The target was coenzyme F420H(2) oxidase (fprA) from Methanobrevibacter arboriphilus.

Target sequence: VTIVYDTMHYSTQKMAHEIAEGIMAEGYDVEMFFLHEDERSEIVKSILDSKAIAIGAPTINDEPYPSIGDLMYYLKGLRFERTGIKRKAVTFGSMGGKGGTPASLGKDLGEYGFDVVDTCEVYYVPDEEENKACFKLGQKLVEEAKKI

Starting antibody Fv, with each chain numbered sequentially: VH: QVQLVQSGAEVKKPGASVKVSCKASGYTFTHYYIHWVRQAPGQGLEWMGRINPTSGVTNYAPRLQDRVTMTRDTSTSTVYMELSSLRSEDTAVYYCARIYYWGSGFDYWGQGTTVTVSS VL: DVVMTQSPLSLPVTLGQPASISCKSSQSLVYTLGKTLLNWFQQRPGQSPRRLIYEVSNLDSGVPDRFSGSGSGTDFTLKISRVEAEDVGVYYCMQGTHKPYTFGQGTRLEIK

Predicted starting complex, target first:
């Protein structure tokens, strides 16, 4: 399973960590990529080798974080609908206002050939209940990926 | 309590290689990148590179990329840094360090490993 | 590579007096969305570096409030309002905005 995220706040990173814990609790390995640190080519290679992905970003001024937008544009060009594998996906993120980035990313991933099984969005910093929800999201992603 | 514990001091001849270990504890090893920074005697700090512990993917400082290799073993929560074709100017204290989120700098450092390269 | 230039490189200070260290970058350290990834480290004699300040002005846990950081863009300052004997050591600025990450040359703070 491949997790890709960017963050301006600790919040989205915390969500990514909780999703990863949920995946690992199901006995699966995770490759986690932070867009500031990792190269796009290595991220895309990991996605191509995976049956399941999680993509996360904060919402900034009611728009997705720019680095995620760049990745999404690149994924569009790869035409995942042609691979013959319907990969599972989840999206996640934090917000300080209107929100909606996880849903928007999910819509785009669906158009690119992914089966988006759920989303998770929190306001500012995830509380204990929201951390549990992210953990469960990781478990659900694996459960759905097993059906491939 | 987060700890990064490094292997002991090394003395090497020019042209040899050295491999330094960094064992992490007190946190989920796979959640945080490990970086390496070195400090020559009486000199400042130089970033060498980092490893993504989940994927094993590395990024090295351009000046060192032909001689440095970083690896990890997730079963032992250990990162390794190997520097080949050693020169006298590679004499330094080598530190591993962790970043807890992007852009924040290194929140925990290993104790350092002294590598001495002499003929 | 982004060049980080500290001044002064040697800073003798009388106990109880203020100290100020300048760090200048060759490029803006402003990352996307206004975050500025400038950090300060202290290295006491014989010890590993210790983070003091992250993102220009945020004090790390356990750092005395006599330390403060300020600046923007390319010009940054670390201040110690009242120097104590335990503050002896070398201070480094570091930028995390551009790869490779780079440090200043260090400023050696000594009690005169």
């Amino acid at each position: 399973v491949t997790i890709v995220y960017d963050t301006m706040h600790y919040s989205t990173q915390k969500m990514a960590h909780e999703i990863a814990e949920g995946i690992m609790a199901e006995g699966y390995d995770v490759e986690m990529f932070f867009l500031h640190e990792d190269e796009r080519s290595e991220i895309v290679k990991s996605i191509l080798d995976s049956k399941a992905i999680a993509i996360g970003a904060p919402t900034i001024n009611d728009e997705p974080y720019p680095s995620i937008g760049d990745l999404m544009y690149y994924l569009k060009g790869l035409r995942f609908e042609r691979t013959g594998i319907k990969r599972k996906a989840v999206t996640f993120g934090s917000m300080g206002g209107k929100g909606g980035t996880p849903a928007s990313l999910g819509k785009d991933l669906g158009e690119y050939g992914f089966d988006v099984v759920d989303t998770c969005e929190v306001y500012y910093v995830p509380d204990e209940e929201e951390n549990k929800a992210c953990f469960k999201l990781g478990q659900k992603l694996v459960e759905e990926a097993k059906k491939i | 309590q987060v700890q990064l514990v490094q292997s002991g001091a090394e003395v090497k001849k020019p042209g040899a290689s050295v491999k330094v270990s960094c064992k992490a504890s007190g946190y989920t090893f796979t959640h945080y990148y490990i970086h390496w920074v070195r400090q020559a005697p009486g000199q400042g700090l130089e970033w060498m590179g980092r490893i993504n512990p989940t994927s094993g993917v590395t990024n090295y400082a351009p000046r060192l990329q032909d001689r440095v290799t970083m690896t990890r073993d997730t079963s032992t929560s250990t990162v390794y840094m190997e520097l080949s074709s050693l020169r006298s100017e590679d004499t330094a204290v080598y530190y591993c360090a962790r970043i807890y989120y992007w852009g924040s700098g290194f929140d925990y450092w290993g104790q350092g490993t002294t590598v001495t390269v002499s003929s | 590579d982004v060049v980080m230039t500290q001044s002064p490189l040697s800073l003798p200070v009388t106990l109880g007096q203020p100290a100020s260290i300048s760090c200048k970058s060759s490029q803006s350290l402003v990352y996307t969305l206004g975050k500025t990834l400038l950090n300060w480290f202290q290295q006491r004699p014989g010890q590993s570096p210790r983070r003091l300040i992250y993102e220009v002005s945020n004090l790390d846990s356990g750092v005395p409030d006599r330390f403060s950081g300020s600046g923007s863009g390319t010009d940054f300052t670390l201040k110690i309002s009242r120097v104590e004997a335990e503050d002896v050591g070398v201070y480094y600025c570091m930028q995390g905005t551009h790869k490779p990450y780079t440090f200043g040359q260090g400023t050696r703070l000594e009690i005169k």

All structures and effects on binding described here were computed, not measured.

## Variant 1: heavy T54Y/light K99H

With heavy T54Y/light K99H, the binder was predicted to bind less tightly than the starting design, which remained the running best. Heavy T54 had rested against target E31 and M32 and hydrogen-bonded to the M32 backbone. Light K99 had held target E37 by a salt bridge and a bond to its backbone. The variant could not be placed reliably, so crowding by tyrosine and loss of the lysine's charge were both possible causes.

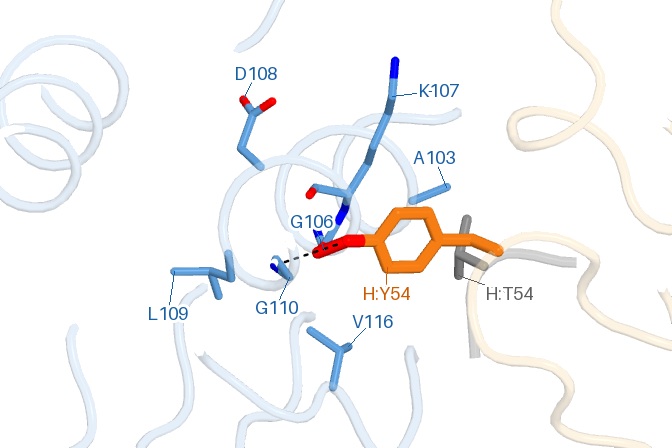
Heavy T54Y near target A103, K107 and D108, with the old binder laid onto the new pose, the old side chain gray, the new one orange and target residues blue. Only one of the repeated predictions is pictured each time, with dashes for its possible hydrogen bonds; the description keeps to bonds found in a majority of the models.

## Variant 2: heavy Y100Q

The heavy Y100Q variant's predicted grip on the target was looser than before. The tyrosine had bonded to target Q13 through its own backbone, as glutamine also could. That contact did not explain the loss, and the new pose was too uncertain to help.

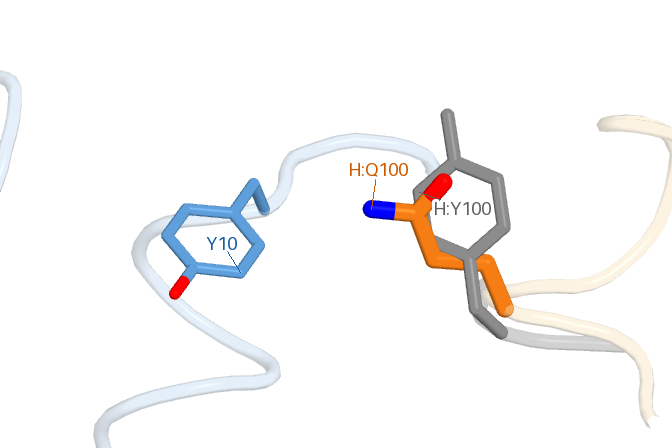
Heavy Y100Q beside target Y10.

## Variant 3: heavy W102T

The heavy W102T variant looked, in prediction, like a slightly worse binder than the running best. The tryptophan had lain against target T7, M8, F34 and H36. No dependable pose emerged, but the much smaller threonine probably covered less of this patch.

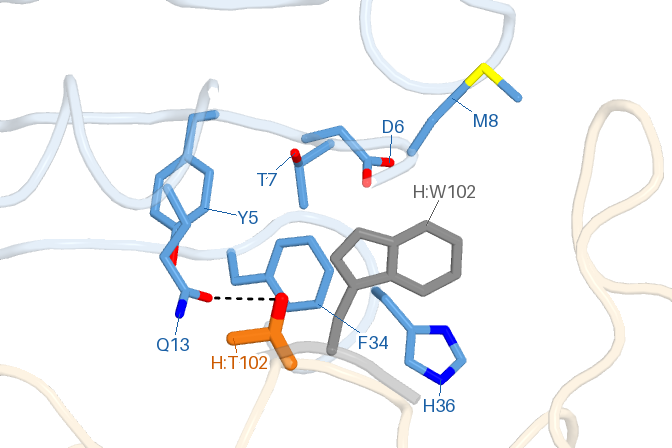
Heavy W102T among target T7, M8, F34 and H36.

## Variant 4: light L33W/K99R

With light L33W/K99R, the binder was predicted to bind more tightly, and it became the running best. The leucine had touched target I60 and Y65, whereas the broader tryptophan met D6, T7, M8, H36 and Y65. Arginine kept the lysine's links to target E37, pressed against that residue and also reached the H36 backbone, as its branched, donor-rich tip allows. Light G96 lost its backbone bond to target H36. Either swap, or both, could have supplied the gain.

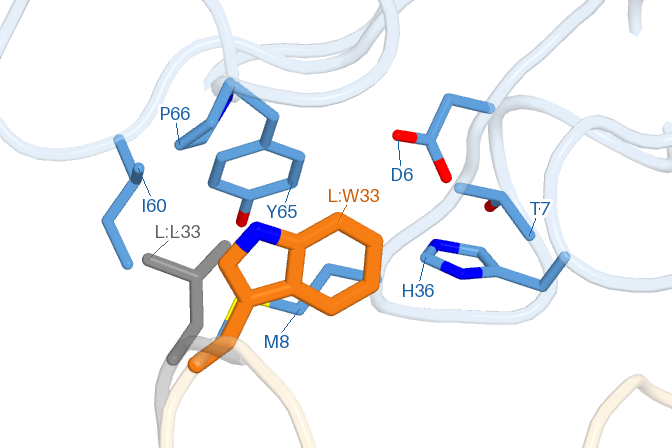
Light L33W among target D6, T7, M8, H36, I60 and Y65.

## Variant 5: heavy Y101H/light R99K

The heavy Y101H/light R99K variant's computed grip was far looser than that of the running best. Heavy Y101 had rested on target H9 and Y10 and hydrogen-bonded to the backbones of M8 and H9. The shorter histidine may have failed to span this site, while the return to lysine gave up the arginine at target H36 and E37. No reliable pose was found, and the two effects could not be separated.

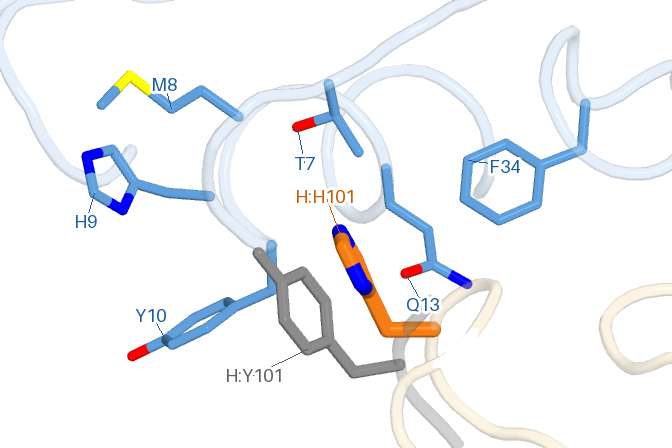
Heavy Y101H near target M8, H9 and Y10.

## Variant 6: light R99K/Y101D

As modelled, the light R99K/Y101D variant looked like a far worse binder than the running best. Both original residues had engaged target E37, the arginine with a salt bridge and the tyrosine with a hydrogen bond. The new contacts were unresolved, but an aspartate near that glutamate would plausibly have been repelled, adding to any cost of losing arginine.

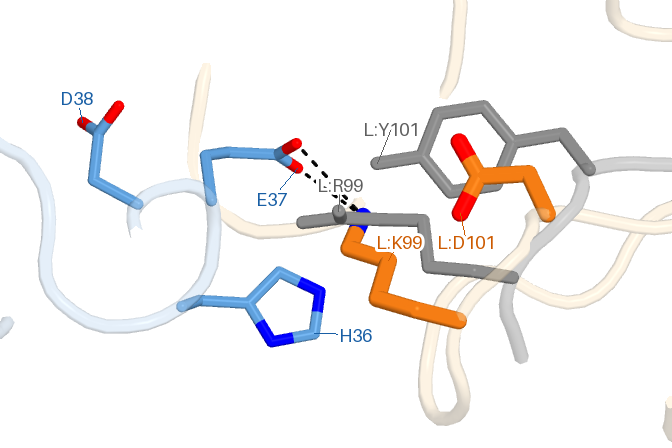
Light R99K/Y101D near target H36, E37 and D38.

## Variant 7: heavy Y33S/Y100E

With heavy Y33S/Y100E, the binder was expected to bind far less tightly. Heavy Y33 had fitted against target F34, E37 and D38, hydrogen-bonding to D38 and the F34 backbone. In the running best, heavy Y100 touched target Y10 besides making its backbone bond to Q13. Serine lacks the ring and its reach, and glutamate brought negative charge toward an acidic site. Either could have mattered, though the variant yielded no trustworthy pose.

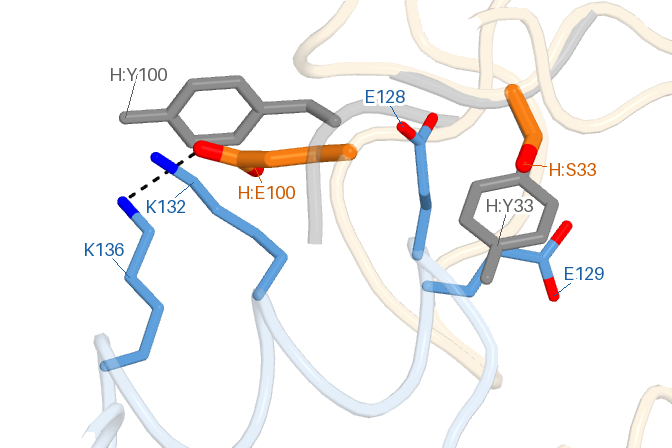
Heavy Y33S/Y100E with target E128, E129, K132 and K136, the old binder laid onto the new pose.

## Variant 8: heavy Y101E/light R99K

The heavy Y101E/light R99K variant's modelled grip was far looser than that of the running best. Its position on the target was uncertain. Glutamate has no ring to lay against target H9 and Y10 and, when charged, no side-chain hydrogen to donate. Removing the arginine from target E37 may also have contributed.

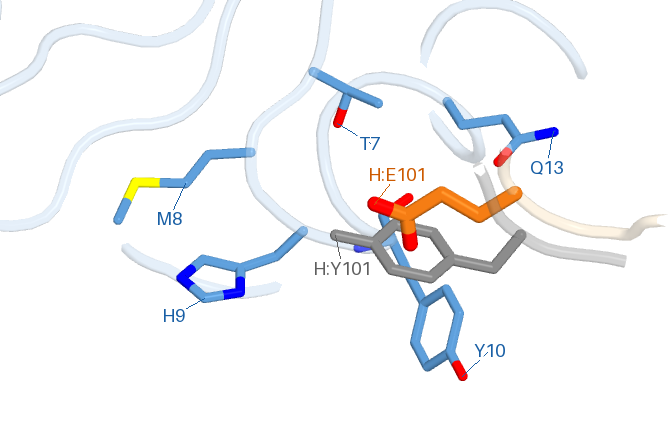
Heavy Y101E near target M8, H9, Y10 and Q13.

## Variant 9: heavy Y101Q/light R99K

The heavy Y101Q/light R99K variant looked, by computation, like a far worse binder than the running best. Glutamine is neutral and can donate hydrogen bonds, yet again no credible pose emerged. The three replacements of heavy Y101 were consistent with a need for tyrosine at target M8, H9 and Y10. All came with light R99K, however, so the loss of arginine explained them equally well.

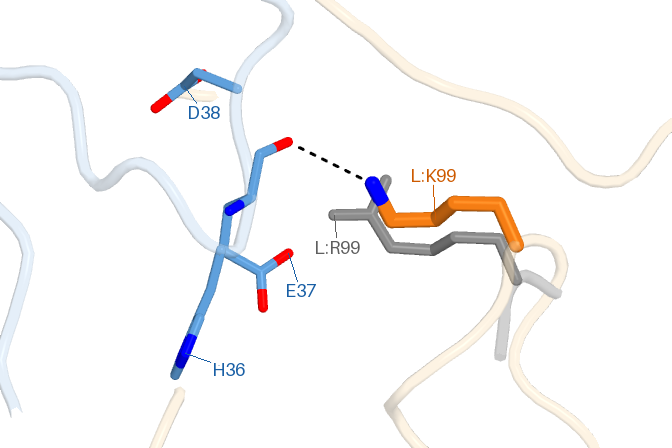
Light R99K near target H36, E37 and D38.

## Variant 10: heavy T54S/V57S

With heavy T54S/V57S, the binder was predicted to bind more tightly, and both swaps were carried forward. Heavy S54 no longer packed against target M32, but kept the bond to its backbone and the contact with E31. At heavy 57, a valine resting on target E42 gave way to a serine hydrogen-bonded to D38. A hydroxyl may have suited these acidic neighbours better than a hydrocarbon, although neither swap was tested alone.

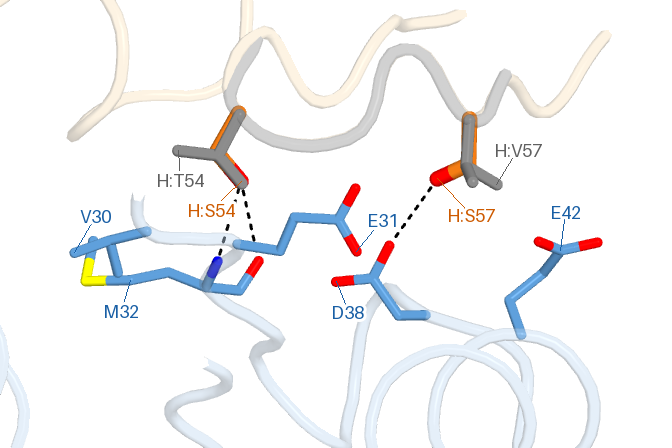
Heavy T54S/V57S beside target E31, M32, D38 and E42.

## Variant 11: light W33A

The light W33A variant's predicted grip was about as tight as before, and the swap was not kept. In the running best, the tryptophan by then touched only target Y65, as did the alanine. Elsewhere, heavy Y100 and Y101 gained hydrogen bonds to target Q13 and H36 respectively, while heavy H31 lost one to target H17 and light Y31 one to target H36. The large ring seemed dispensable here, indirectly favoring arginine as the source of the gain in variant 4.

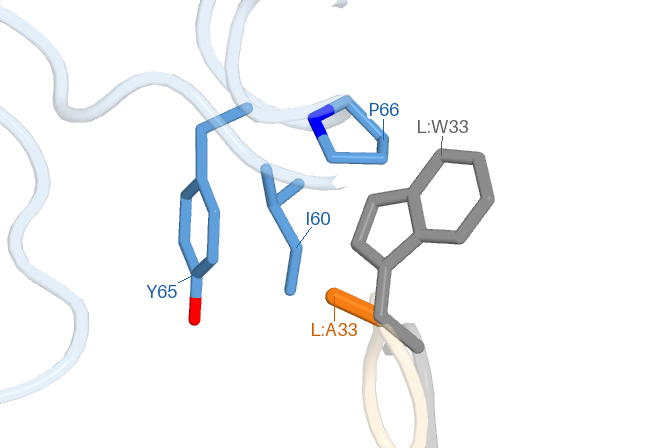
Light W33A near target I60, Y65 and P66.

## Variant 12: heavy N59M

In prediction, the heavy N59M variant looked like neither a better nor a worse binder than the running best, and it was set aside. Asparagine had only grazed target E39, and methionine merely brushed E37 and E39, offering no charge to complement them. Light T32 gained contact with target Y65, while the losses included the bond from heavy S57 to target D38.

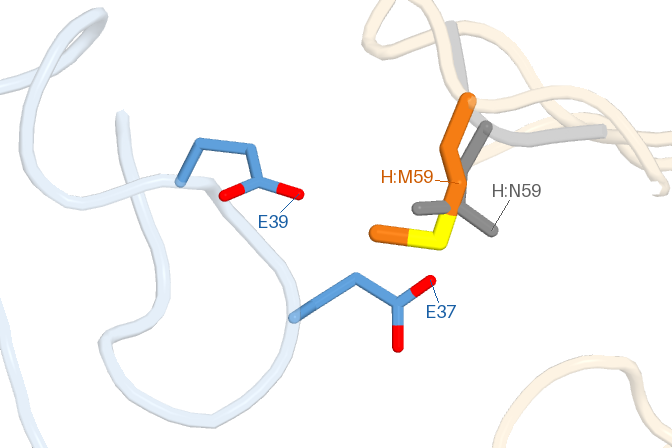
Heavy N59M beside target E37 and E39.

## Variant 13: light G96Y

With light G96Y, the binder was expected to bind about as tightly, so glycine stayed. The position went from a faint contact with target H36 to a hydrogen bond, but one made by the binder's backbone and not the new side chain. Other bonds formed, such as heavy W102 to target H36, or broke, such as heavy S57 to target D38, apparently with little net effect.

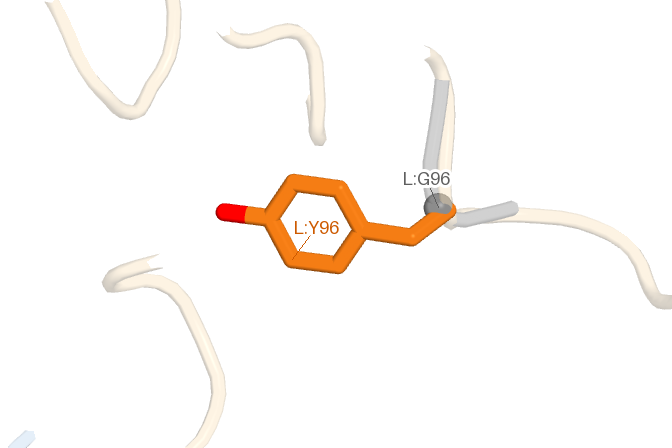
Light G96Y, with no target residue close enough to be drawn.

## Variant 14: heavy N59K

The heavy N59K variant's computed grip was tighter than before, making it the running best. Where asparagine had hardly reached target E39, lysine formed a salt bridge with it and hydrogen-bonded to the E37 backbone. Nearby, heavy R50 settled against target E37, and heavy S57 moved its hydrogen bond from target D38 to E42. Since the similarly long methionine had made little difference, the charged amino group was the likely advantage.

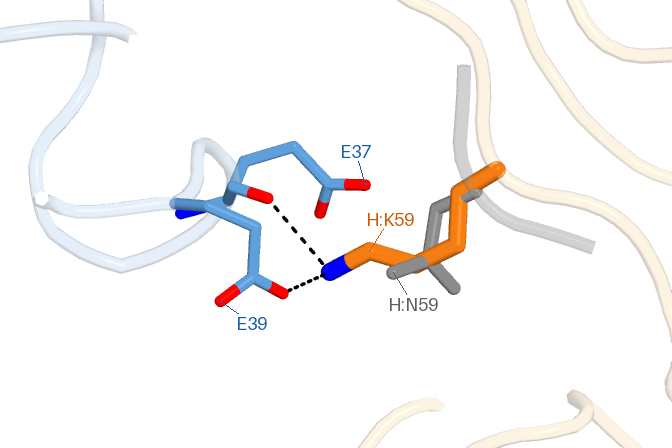
Heavy N59K beside target E37 and E39.

## What the predictions favored

The best design overall was variant 14, combining heavy T54S/V57S/N59K with light L33W/K99R. It was predicted to bind far better than the starting design, with moderate confidence in the modelled interface.

Final sequence: VH: QVQLVQSGAEVKKPGASVKVSCKASGYTFTHYYIHWVRQAPGQGLEWMGRINPSSGSTKYAPRLQDRVTMTRDTSTSTVYMELSSLRSEDTAVYYCARIYYWGSGFDYWGQGTTVTVSS VL: DVVMTQSPLSLPVTLGQPASISCKSSQSLVYTWGKTLLNWFQQRPGQSPRRLIYEVSNLDSGVPDRFSGSGSGTDFTLKISRVEAEDVGVYYCMQGTHRPYTFGQGTRLEIK

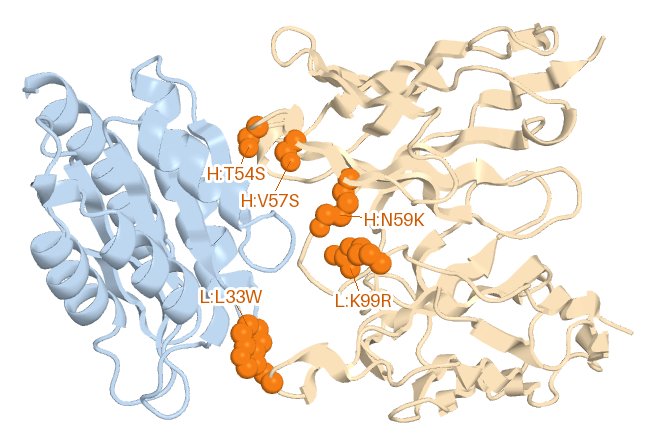
The whole final complex, with the target pale blue, the binder pale orange and side chains that differ from the start as orange spheres.

The predictions favored positive charges and hydrogen-bond donors facing the target's acidic loop of E37, D38 and E39. Heavy R50, heavy K59 and light R99 supplied the salt bridges, and heavy Y33 and N52 added hydrogen bonds. Of these, only heavy K59 was supported by an isolated swap. Small hydroxyl side chains at heavy 54 and 57 were favored as a pair, beside target E31, M32 and E42.

Aromatic residues carried much of the remaining interface. Single swaps supported tyrosine at heavy 100 and, more weakly, tryptophan at heavy 102 against target F34 and H36. The case for tyrosine at heavy 33, heavy 101 and light 101 rested on paired swaps, and the contacts of heavy T28, H31 and Y32 around target H17 and E21 went untested. Light 33 and 96 each tolerated a small or a large residue.

The predictions argued against shrinking the heavy chain's interface aromatics or adding acidic side chains near this acidic surface. They also favored keeping arginine at light 99, since every variant that gave it up fared far worse, though always alongside a second swap.